The starting design is a 116-residue nanobody set against a C-type lysozyme inhibitor domain-containing protein from Halieaceae.

Target: MKRTLLLLLAISIAACATGTDPAVTASAIDDFQPDARPTAKTMVYECDDAEFITRVGPGEMALWFEDRYLILSQVRAASGTKYQEGDVVFWSKGDQVIFSAAGVRYANCQINHVRAPWEDARRRGVDFRAVGNEPGWHLEVRGDQHLLFVGDYGATKIMFSNVHTTEDREQLHYLSQDDDNSINVTVIESACIDTMKGDQFPYNVQVQLNDRNYQGCGRTLDHPWE

Starting nanobody: EVQLVESGGGLVQAGGSLGLSCSASGLISPIVSSGWYRQAPGKQREFVARILLSRLKEYADTVKGRFTISRDNAKNTVYLQMNSLKPEDTAVYYCSSKDSSGNDYWGQGTLVTVSS

Structure prediction before any mutation:
């Protein structure tokens, strides 16, 4: 089961010519990137009978499908972009995606743009993510080490170190500050509805960044498999 | 070095209850989140429950109202109380934890069998 994750093999090919086997960080797949627009890295595809998740790199594609993790190599195609490993094929031509695995061709695969940032955050080790509108903002907390706030549709990006957590009745607070900024994030266990995509979030989130206040919805994330 | 050990699995009749526990040993950094996952024979692994810190709890729809996750920070132990068990709850249950440095840990799994 764990060996469906081939991340360490792809990274370990960077072994030096001196025969030194770089103890390549098998966890190096955790490539945290505090970016306001993660769509270029992680995509969620929903098909009639299946879903799969991709993460594109130079000349290759990481693919999560069912319980399996695969690395597909980019191959030449008459049109579009094609990745393949054995009988697993991903082929994007314009708006059309062709995905097949184990002799099955999956139909009507489309990108879920709403889920992609959440699956990307999950794979980056984020524990809690919140989003809001007017203006667009999001926030990510990873352990007690990082709190990323991205506001103003990406124009504002602040990374905090040393995240302090307190709990009060049914509220959780993430607190941090640096030389220029302070942030207080209040997580309230109360149903929060983002009218997009029909998802209901289990938490209301309030953010005080310096003198500014933001409201939105959030949920926890985990890393159960590689 | 760091080990998660599940216990509490076994055979139980439908409608019954079972408590699972997952103890962590050898920790270098504090645990910030933990969860339970299950995999029935021939099926994909599925999420059951997770807890972030001590209070933020989330559950799969199929177990809401029947299962409860909790955590004892002093013992570094995560629990899953399973009530009103159904035959479809039969699976190997896996514990997962993540520490504050971002390291992920998994237990070996414990088998839960619910007979009709």
């Amino acid at each position: 089961m764990k060996r469906t994750l081939l991340l360490l093999l792809a990274i370990s090919i960077a072994a030096c010519a001196t025969g030194t086997d770089p103890a390549v960080t098998a966890s190096a797949i955790d490539d945290f990137q505090p970016d306001a627009r993660p769509t270029a890295k992680t995509m969620v595809y929903e098909c009639d009978d299946a879903e799969f998740i991709t993460r594109v790199g130079p000349g290759e594609m990481a693919l999560w499908f069912e319980d399996r993790y695969l690395i597909l190599s980019q191959v030449r195609a008459a049109s579009g972009t094609k990745y393949q490993e054995g009988d697993v094929v991903f082929w994007s031509k314009g708006d059309q995606v062709i995905f097949s695995a184990a002799g099955v061709r999956y139909a009507n695969c489309q990108i879920n743009h709403v889920r992609a940032p959440w699956e990307d955050a999950r794979r980056r080790g984020v524990d809690f993510r919140a989003v809001g509108n007017e203006p667009g903002w999001h926030l990510e907390v990873r352990g007690d080490q990082h709190l990323l706030f991205v506001g103003d549709y990406g124009a504002t990006k602040i990374m905090f170190s040393n995240v302090h957590t307190t709990e009060d009745r049914e509220q959780l607070h993430y607190l941090s500050q640096d030389d220029d900024n302070s942030i207080n994030v209040t997580v309230i266990e109360s149903a929060c509805i983002d009218t997009m995509k029909g998802d209901q979030f289990p938490y209301n989130v309030q953010v005080q960044l310096n003198d500014r206040n933001y409201q939105g919805c959030g949920r926890t994330l985990d890393h159960p498999w590689e | 070095e760091v080990q998660l050990v599940e216990s509490g699995g076994g055979l139980v009749q439908a409608g019954g209850s079972l408590g699972l526990s997952c103890s962590a040993s050898g920790l270098i950094s504090p645990i910030v989140s933990s969860g339970w996952y299950r995999q029935a024979p021939g099926k994909q692994r599925e999420f059951v429950a997770r807890i972030l810190l001590s209070r933020l709890k989330e559950y799969a729809d199929t177990v809401k109202g029947r299962f409860t996750i909790s955590r004892d920070n002093a013992k570094n132990t995560v629990y899953l109380q399973m009530n009103s068990l159904k035959p479809e709850d039969t699976a190997v249950y896996y514990c997962s934890s993540k520490d504050s440095s971002g390291n992920d840990y998994w237990g070996q799994g414990t088998l839960v069998t619910v007979s009709s």

Numbering runs sequentially along each chain, without an antibody scheme. The nanobody leans mostly on CDR2, with its L56 in a hydrophobic patch and its R50 and E58 holding the strand around target T220. In CDR3, K98 pairs with target D127, while framework residues R45 and W106 rest against target W225. All structures and outcomes here are computed predictions, and real binding may differ.

## Mutant 1: E58D/K98R

Binder E58 hydrogen-bonds to target T220 and lies against P202, Y203 and R219. Binder K98 has its salt bridge to target D127 and a hydrogen bond to the G125 backbone. The mutant scores below the parent, meaning the best design so far, and is dropped.

R98 keeps both interactions and adds a hydrogen bond to target H223, but D58 hardly reaches target T220. The shorter acid is the likelier culprit, though neither replacement is tested alone.

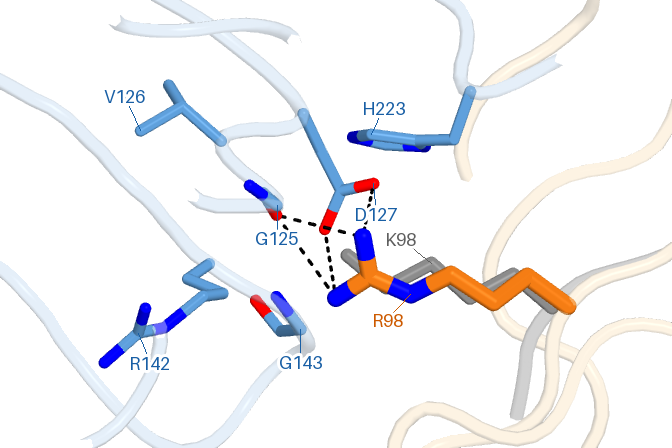
K98R near target G125, D127, R142 and H223, with the old side chain gray, the new one orange and target residues blue. Dashes in these pictures mark polar contacts in a single prediction; the text follows the consensus of the predictions, so the two can differ.

## Mutant 2: L52E/S100H

In CDR2, L52 sits against target D127, F128 and T220, while S100 in CDR3 only grazes target G143, D144 and Q145. This pair is predicted to bind far worse, and no reliable pose emerges. A carboxylate beside target D127 would plausibly be repelled, although the histidine may contribute too.

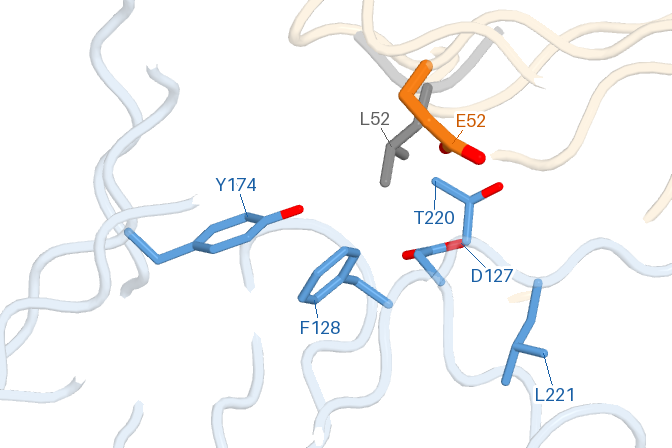
L52E laid onto the parent's pose, beside target D127, F128 and T220.

## Mutant 3: L56Y

Binder L56 nestles among target F128, L172, V187, Y203 and T220. Tyrosine comes out far behind in the prediction, with no dependable placement of the nanobody. The patch probably lacks room for a rigid ring and its hydroxyl.

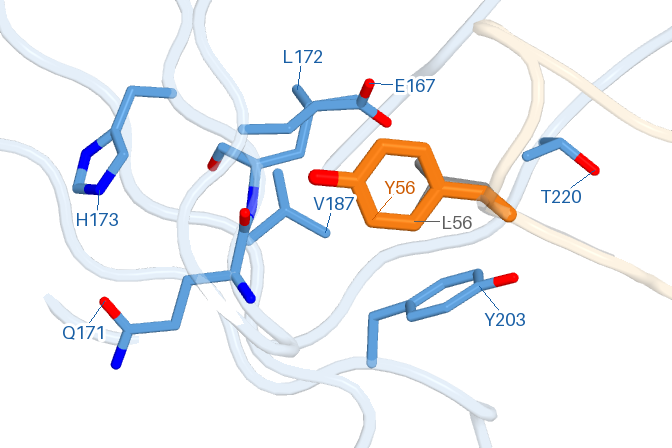
L56Y superimposed on the parent's pose, among target L172, V187, Y203 and T220.

## Mutant 4: L53F/K98R

L53, in CDR2, touches target T165, L172 and Y174, and binder K98 engages target G125 and D127. Together the replacements are computed to be unfavorable.

F53 meets the same residues as the leucine. R98 hydrogen-bonds to target G125 and H223, but this time loses the salt bridge while staying near the positive target R142. That could explain the setback, but the phenylalanine cannot be excluded.

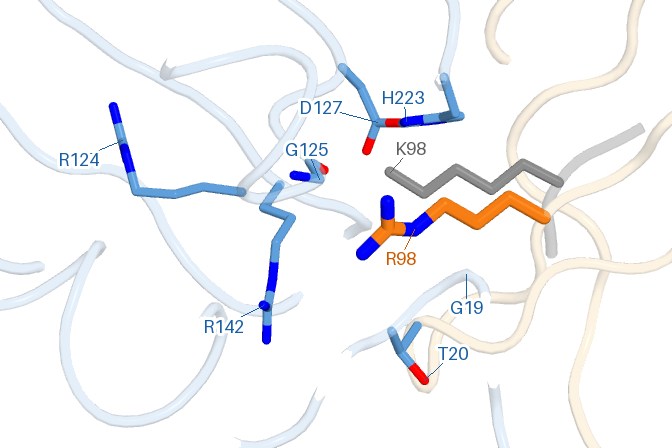
K98R with target G125, D127, R142 and H223.

## Mutant 5: L53F/R55K

Binder L53 again starts against target T165, L172 and Y174. Binder R55 forms a salt bridge with target E167 and a hydrogen bond to the R169 backbone. The mutant is predicted to bind worse.

F53 finds no new partners. K55 still touches target E167 and bonds to it through its backbone, but the salt bridge and the link to target R169 are gone. Lysine may lack the reach of arginine here, though the effects of the two replacements are not separated.

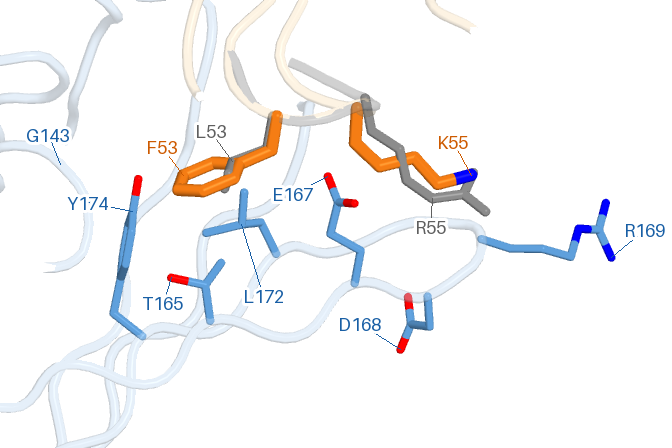
L53F/R55K facing target T165, E167, R169, L172 and Y174.

## Mutant 6: L56Q

Glutamine replaces the leucine surrounded by target F128, L172, V187 and Y203. It scores far below the parent and yields no trustworthy pose. Burying an amide there is presumably costly. Taken with L56Y, this suggests that the patch prefers a compact, wholly nonpolar side chain.

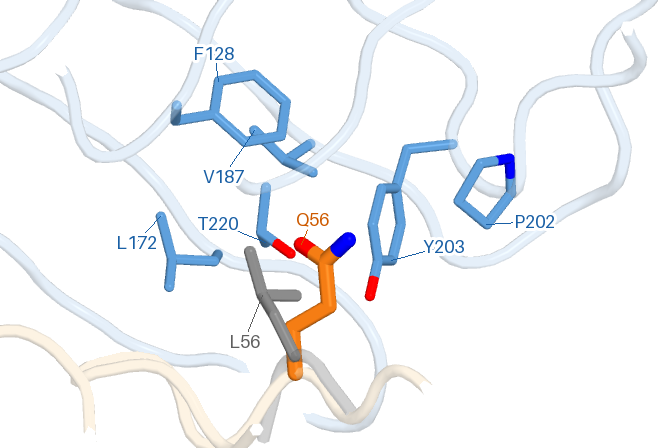
L56Q placed on the parent's pose, with target F128, L172, V187 and Y203.

## Mutant 7: L53F/S100L

Binder L53 rests on target T165, L172 and Y174, and binder S100 skims the target loop around D144. The combination is expected to hurt badly, and the complex is too uncertain to read contacts from. Position 100 may have little room for a larger residue, as would fit S100H, but it is never changed alone.

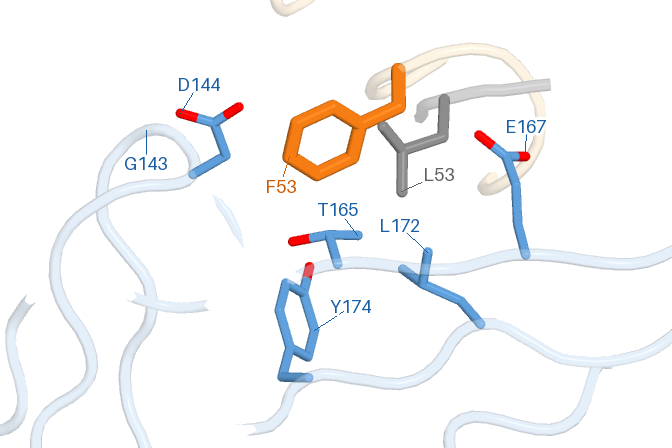
L53F near target T165, L172 and Y174.

## Mutant 8: R50D/S54D

Binder R50 lies along target T220, L221 and D222, hydrogen-bonding to the threonine and pairing with the aspartate. Binder S54 hydrogen-bonds to target E167. The mutant falls far behind in the prediction, without a credible pose. Each new aspartate would face a target acid, so repulsion is a reasonable guess.

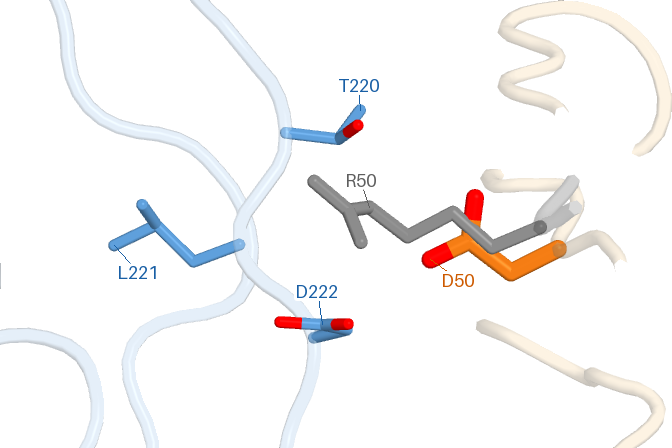
R50D opposite target T220, L221 and D222.

## Mutant 9: R50F/L53I

Binder R50 bonds to target T220 and D222, while binder L53 contacts target T165, L172 and Y174. These replacements are computed to be strongly unfavorable, so the starting design remains the parent. There is no convincing pose to inspect, but phenylalanine can supply neither the charge nor the hydrogen bonds of arginine, which makes it the main suspect.

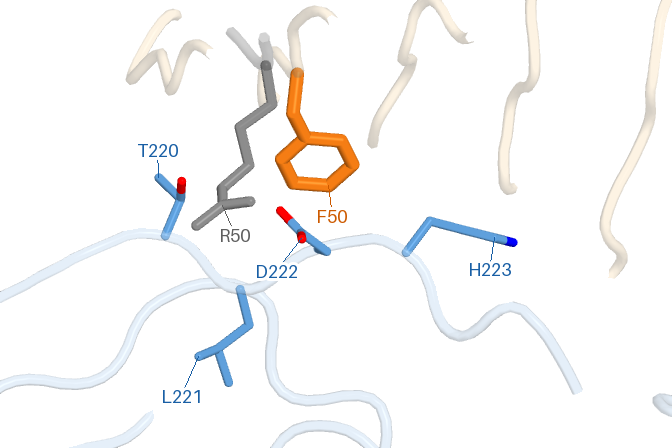
R50F alongside target T220, L221, D222 and H223.

## Mutant 10: L53I/K57M

Binder L53 lies against target T165, L172 and Y174, and K57, also in CDR2, bonds through its backbone to target Y203. The mutant is predicted to bind far better and becomes the parent.

The nanobody shifts. I53 now meets target G143 and D144, and M57 keeps the backbone bond. Binder V32 reaches target G143, and binder S54 touches target T165 and hydrogen-bonds to Y174. In exchange, binder L52 leaves target F128, and binder R55 loses its packing against target E167 and its bond to R169. The branched isoleucine may encourage this new seating, but the gain belongs to the pair.

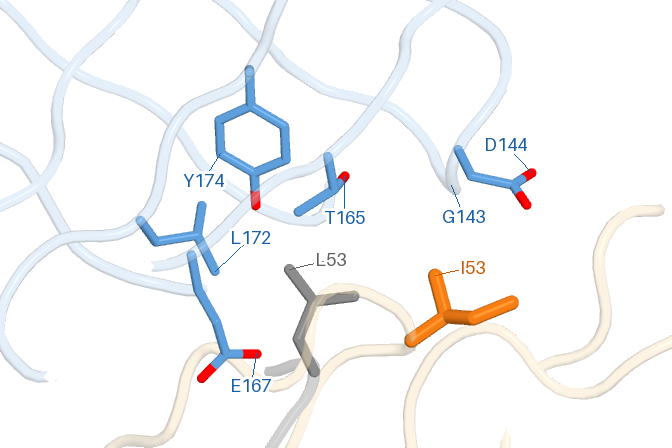
L53I with target G143, D144, T165, L172 and Y174.

## Mutant 11: K98A

In the new parent, K98 still bonds to the target's G125 backbone and D127 carboxylate. Alanine scores far below it, leaving no well-defined complex. As the only replacement, it points to the lysine's polar contacts as an important anchor.

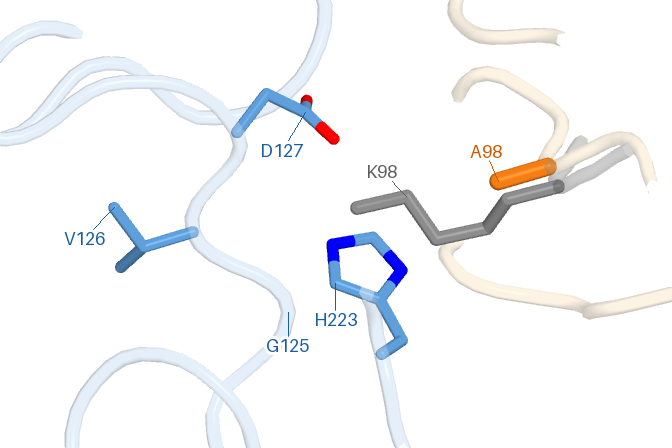
K98A beside target G125, V126, D127 and H223.

## Mutant 12: D104H

D104, in CDR3, touches target H223 and hydrogen-bonds to it. Histidine comes out ahead in the prediction and is carried forward.

H104 stays against target H223 without the hydrogen bond, and the pose moves again. Binder Y37 gains target W225, and binder L56 trades target T220 for Y174. Binder S54 and E58 lose packing against target T165 and T220, respectively. The benefit may come from this resettling, since the local contact does not explain it.

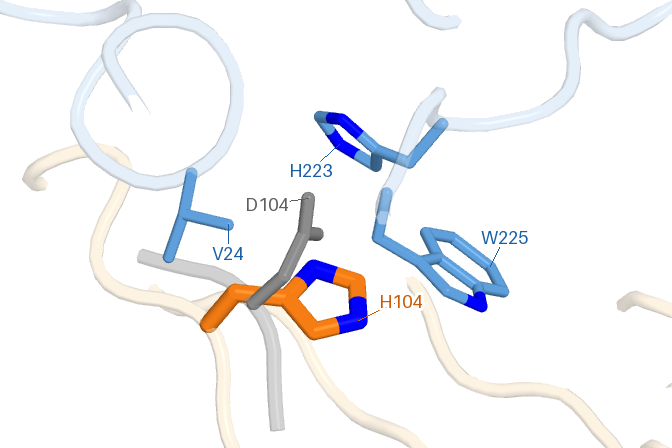
D104H near target H223 and W225.

## Mutant 13: L52Q/S54K

Binder L52 now contacts target D127 and T220. Binder S54 sits against target L172 and Y174, hydrogen-bonding to the tyrosine. The mutant is predicted to bind much worse than the parent.

Q52 keeps the leucine's neighbors and adds a bond to the target D127 backbone. K54, however, merely brushes target E167, and binder L56 loses target Y174 and V187. Perhaps lysine cannot fit where serine does and unsettles the hydrophobic patch, though the glutamine may share the blame.

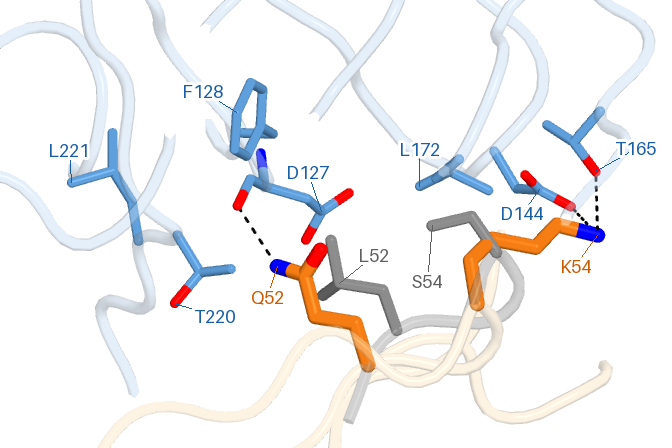
L52Q/S54K among target D127, F128, T165, L172 and T220.

## Mutant 14: L52I/M57I

Binder L52 leans on target D127 and T220, and binder M57 makes its backbone bond to target Y203. The double replacement scores far below the parent.

Both isoleucines preserve those contacts. Nearby, binder S54 and L56 lose target Y174, while binder R55 gains bonds to target E167 and R169 and binder L56 regains target T220. Branching close to the backbone might distort CDR2, but the contacts do not fully explain so large a drop.

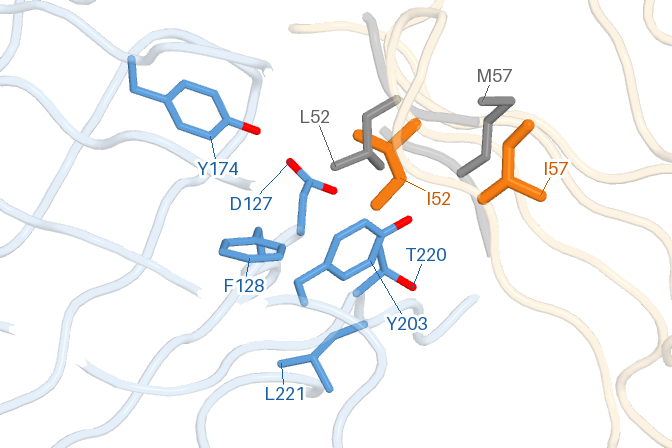
L52I/M57I with target D127, Y174, Y203 and T220.

## Mutant 15: S33N

S33, in CDR1, makes only glancing contact with target D127. Asparagine is expected to help and is kept.

N33 hydrogen-bonds to target D127 and the L221 backbone, and fits against target D127 and D222. Binder V32 also picks up target D144, and binder R45 touches target W225. The longer amide seems to span a gap that serine leaves open.

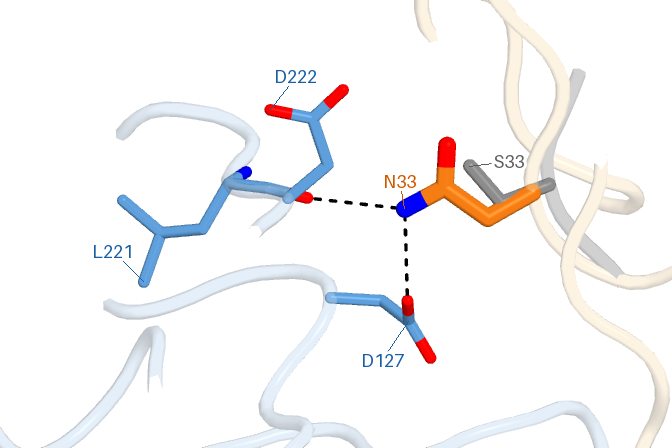
S33N next to target D127, L221 and D222.

## What the target favors

The best design carries S33N/L53I/K57M/D104H. It is predicted to bind far better than the start, and its interface is modelled with confidence.

Final nanobody: EVQLVESGGGLVQAGGSLGLSCSASGLISPIVNSGWYRQAPGKQREFVARILISRLMEYADTVKGRFTISRDNAKNTVYLQMNSLKPEDTAVYYCSSKDSSGNHYWGQGTLVTVSS

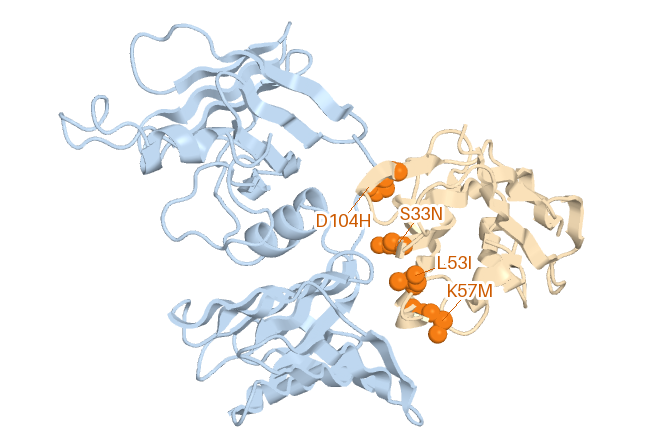
The final complex, with the target pale blue, the binder pale orange and side chains that differ from the start as orange spheres.

The predictions favor a compact hydrophobic anchor flanked by well-placed charges. The clearest evidence, from single replacements, supports leucine at binder position 56, against target F128, L172, Y174, V187 and Y203, and lysine at 98, against target G125 and D127. Single replacements also favor asparagine at binder 33, linking target D127 and L221, and histidine at binder 104, beside target H223 and P224. The binder's framework Y37, R45 and W106 gather around target W225, though none is varied.

Paired replacements give less certain guidance. They favor keeping the long, charged binder R50 and E58 at target T220, binder R55 at target E167, leucine at 52 and a small serine at 54, and adopting I53 and M57 together. On the binder, the predictions argue against polar or aromatic residues at 56 and against removing the lysine at 98. More tentatively, they disfavor acids facing target D127, E167 or D222, added bulk at binder 54 or 100, and isoleucines at both 52 and 57.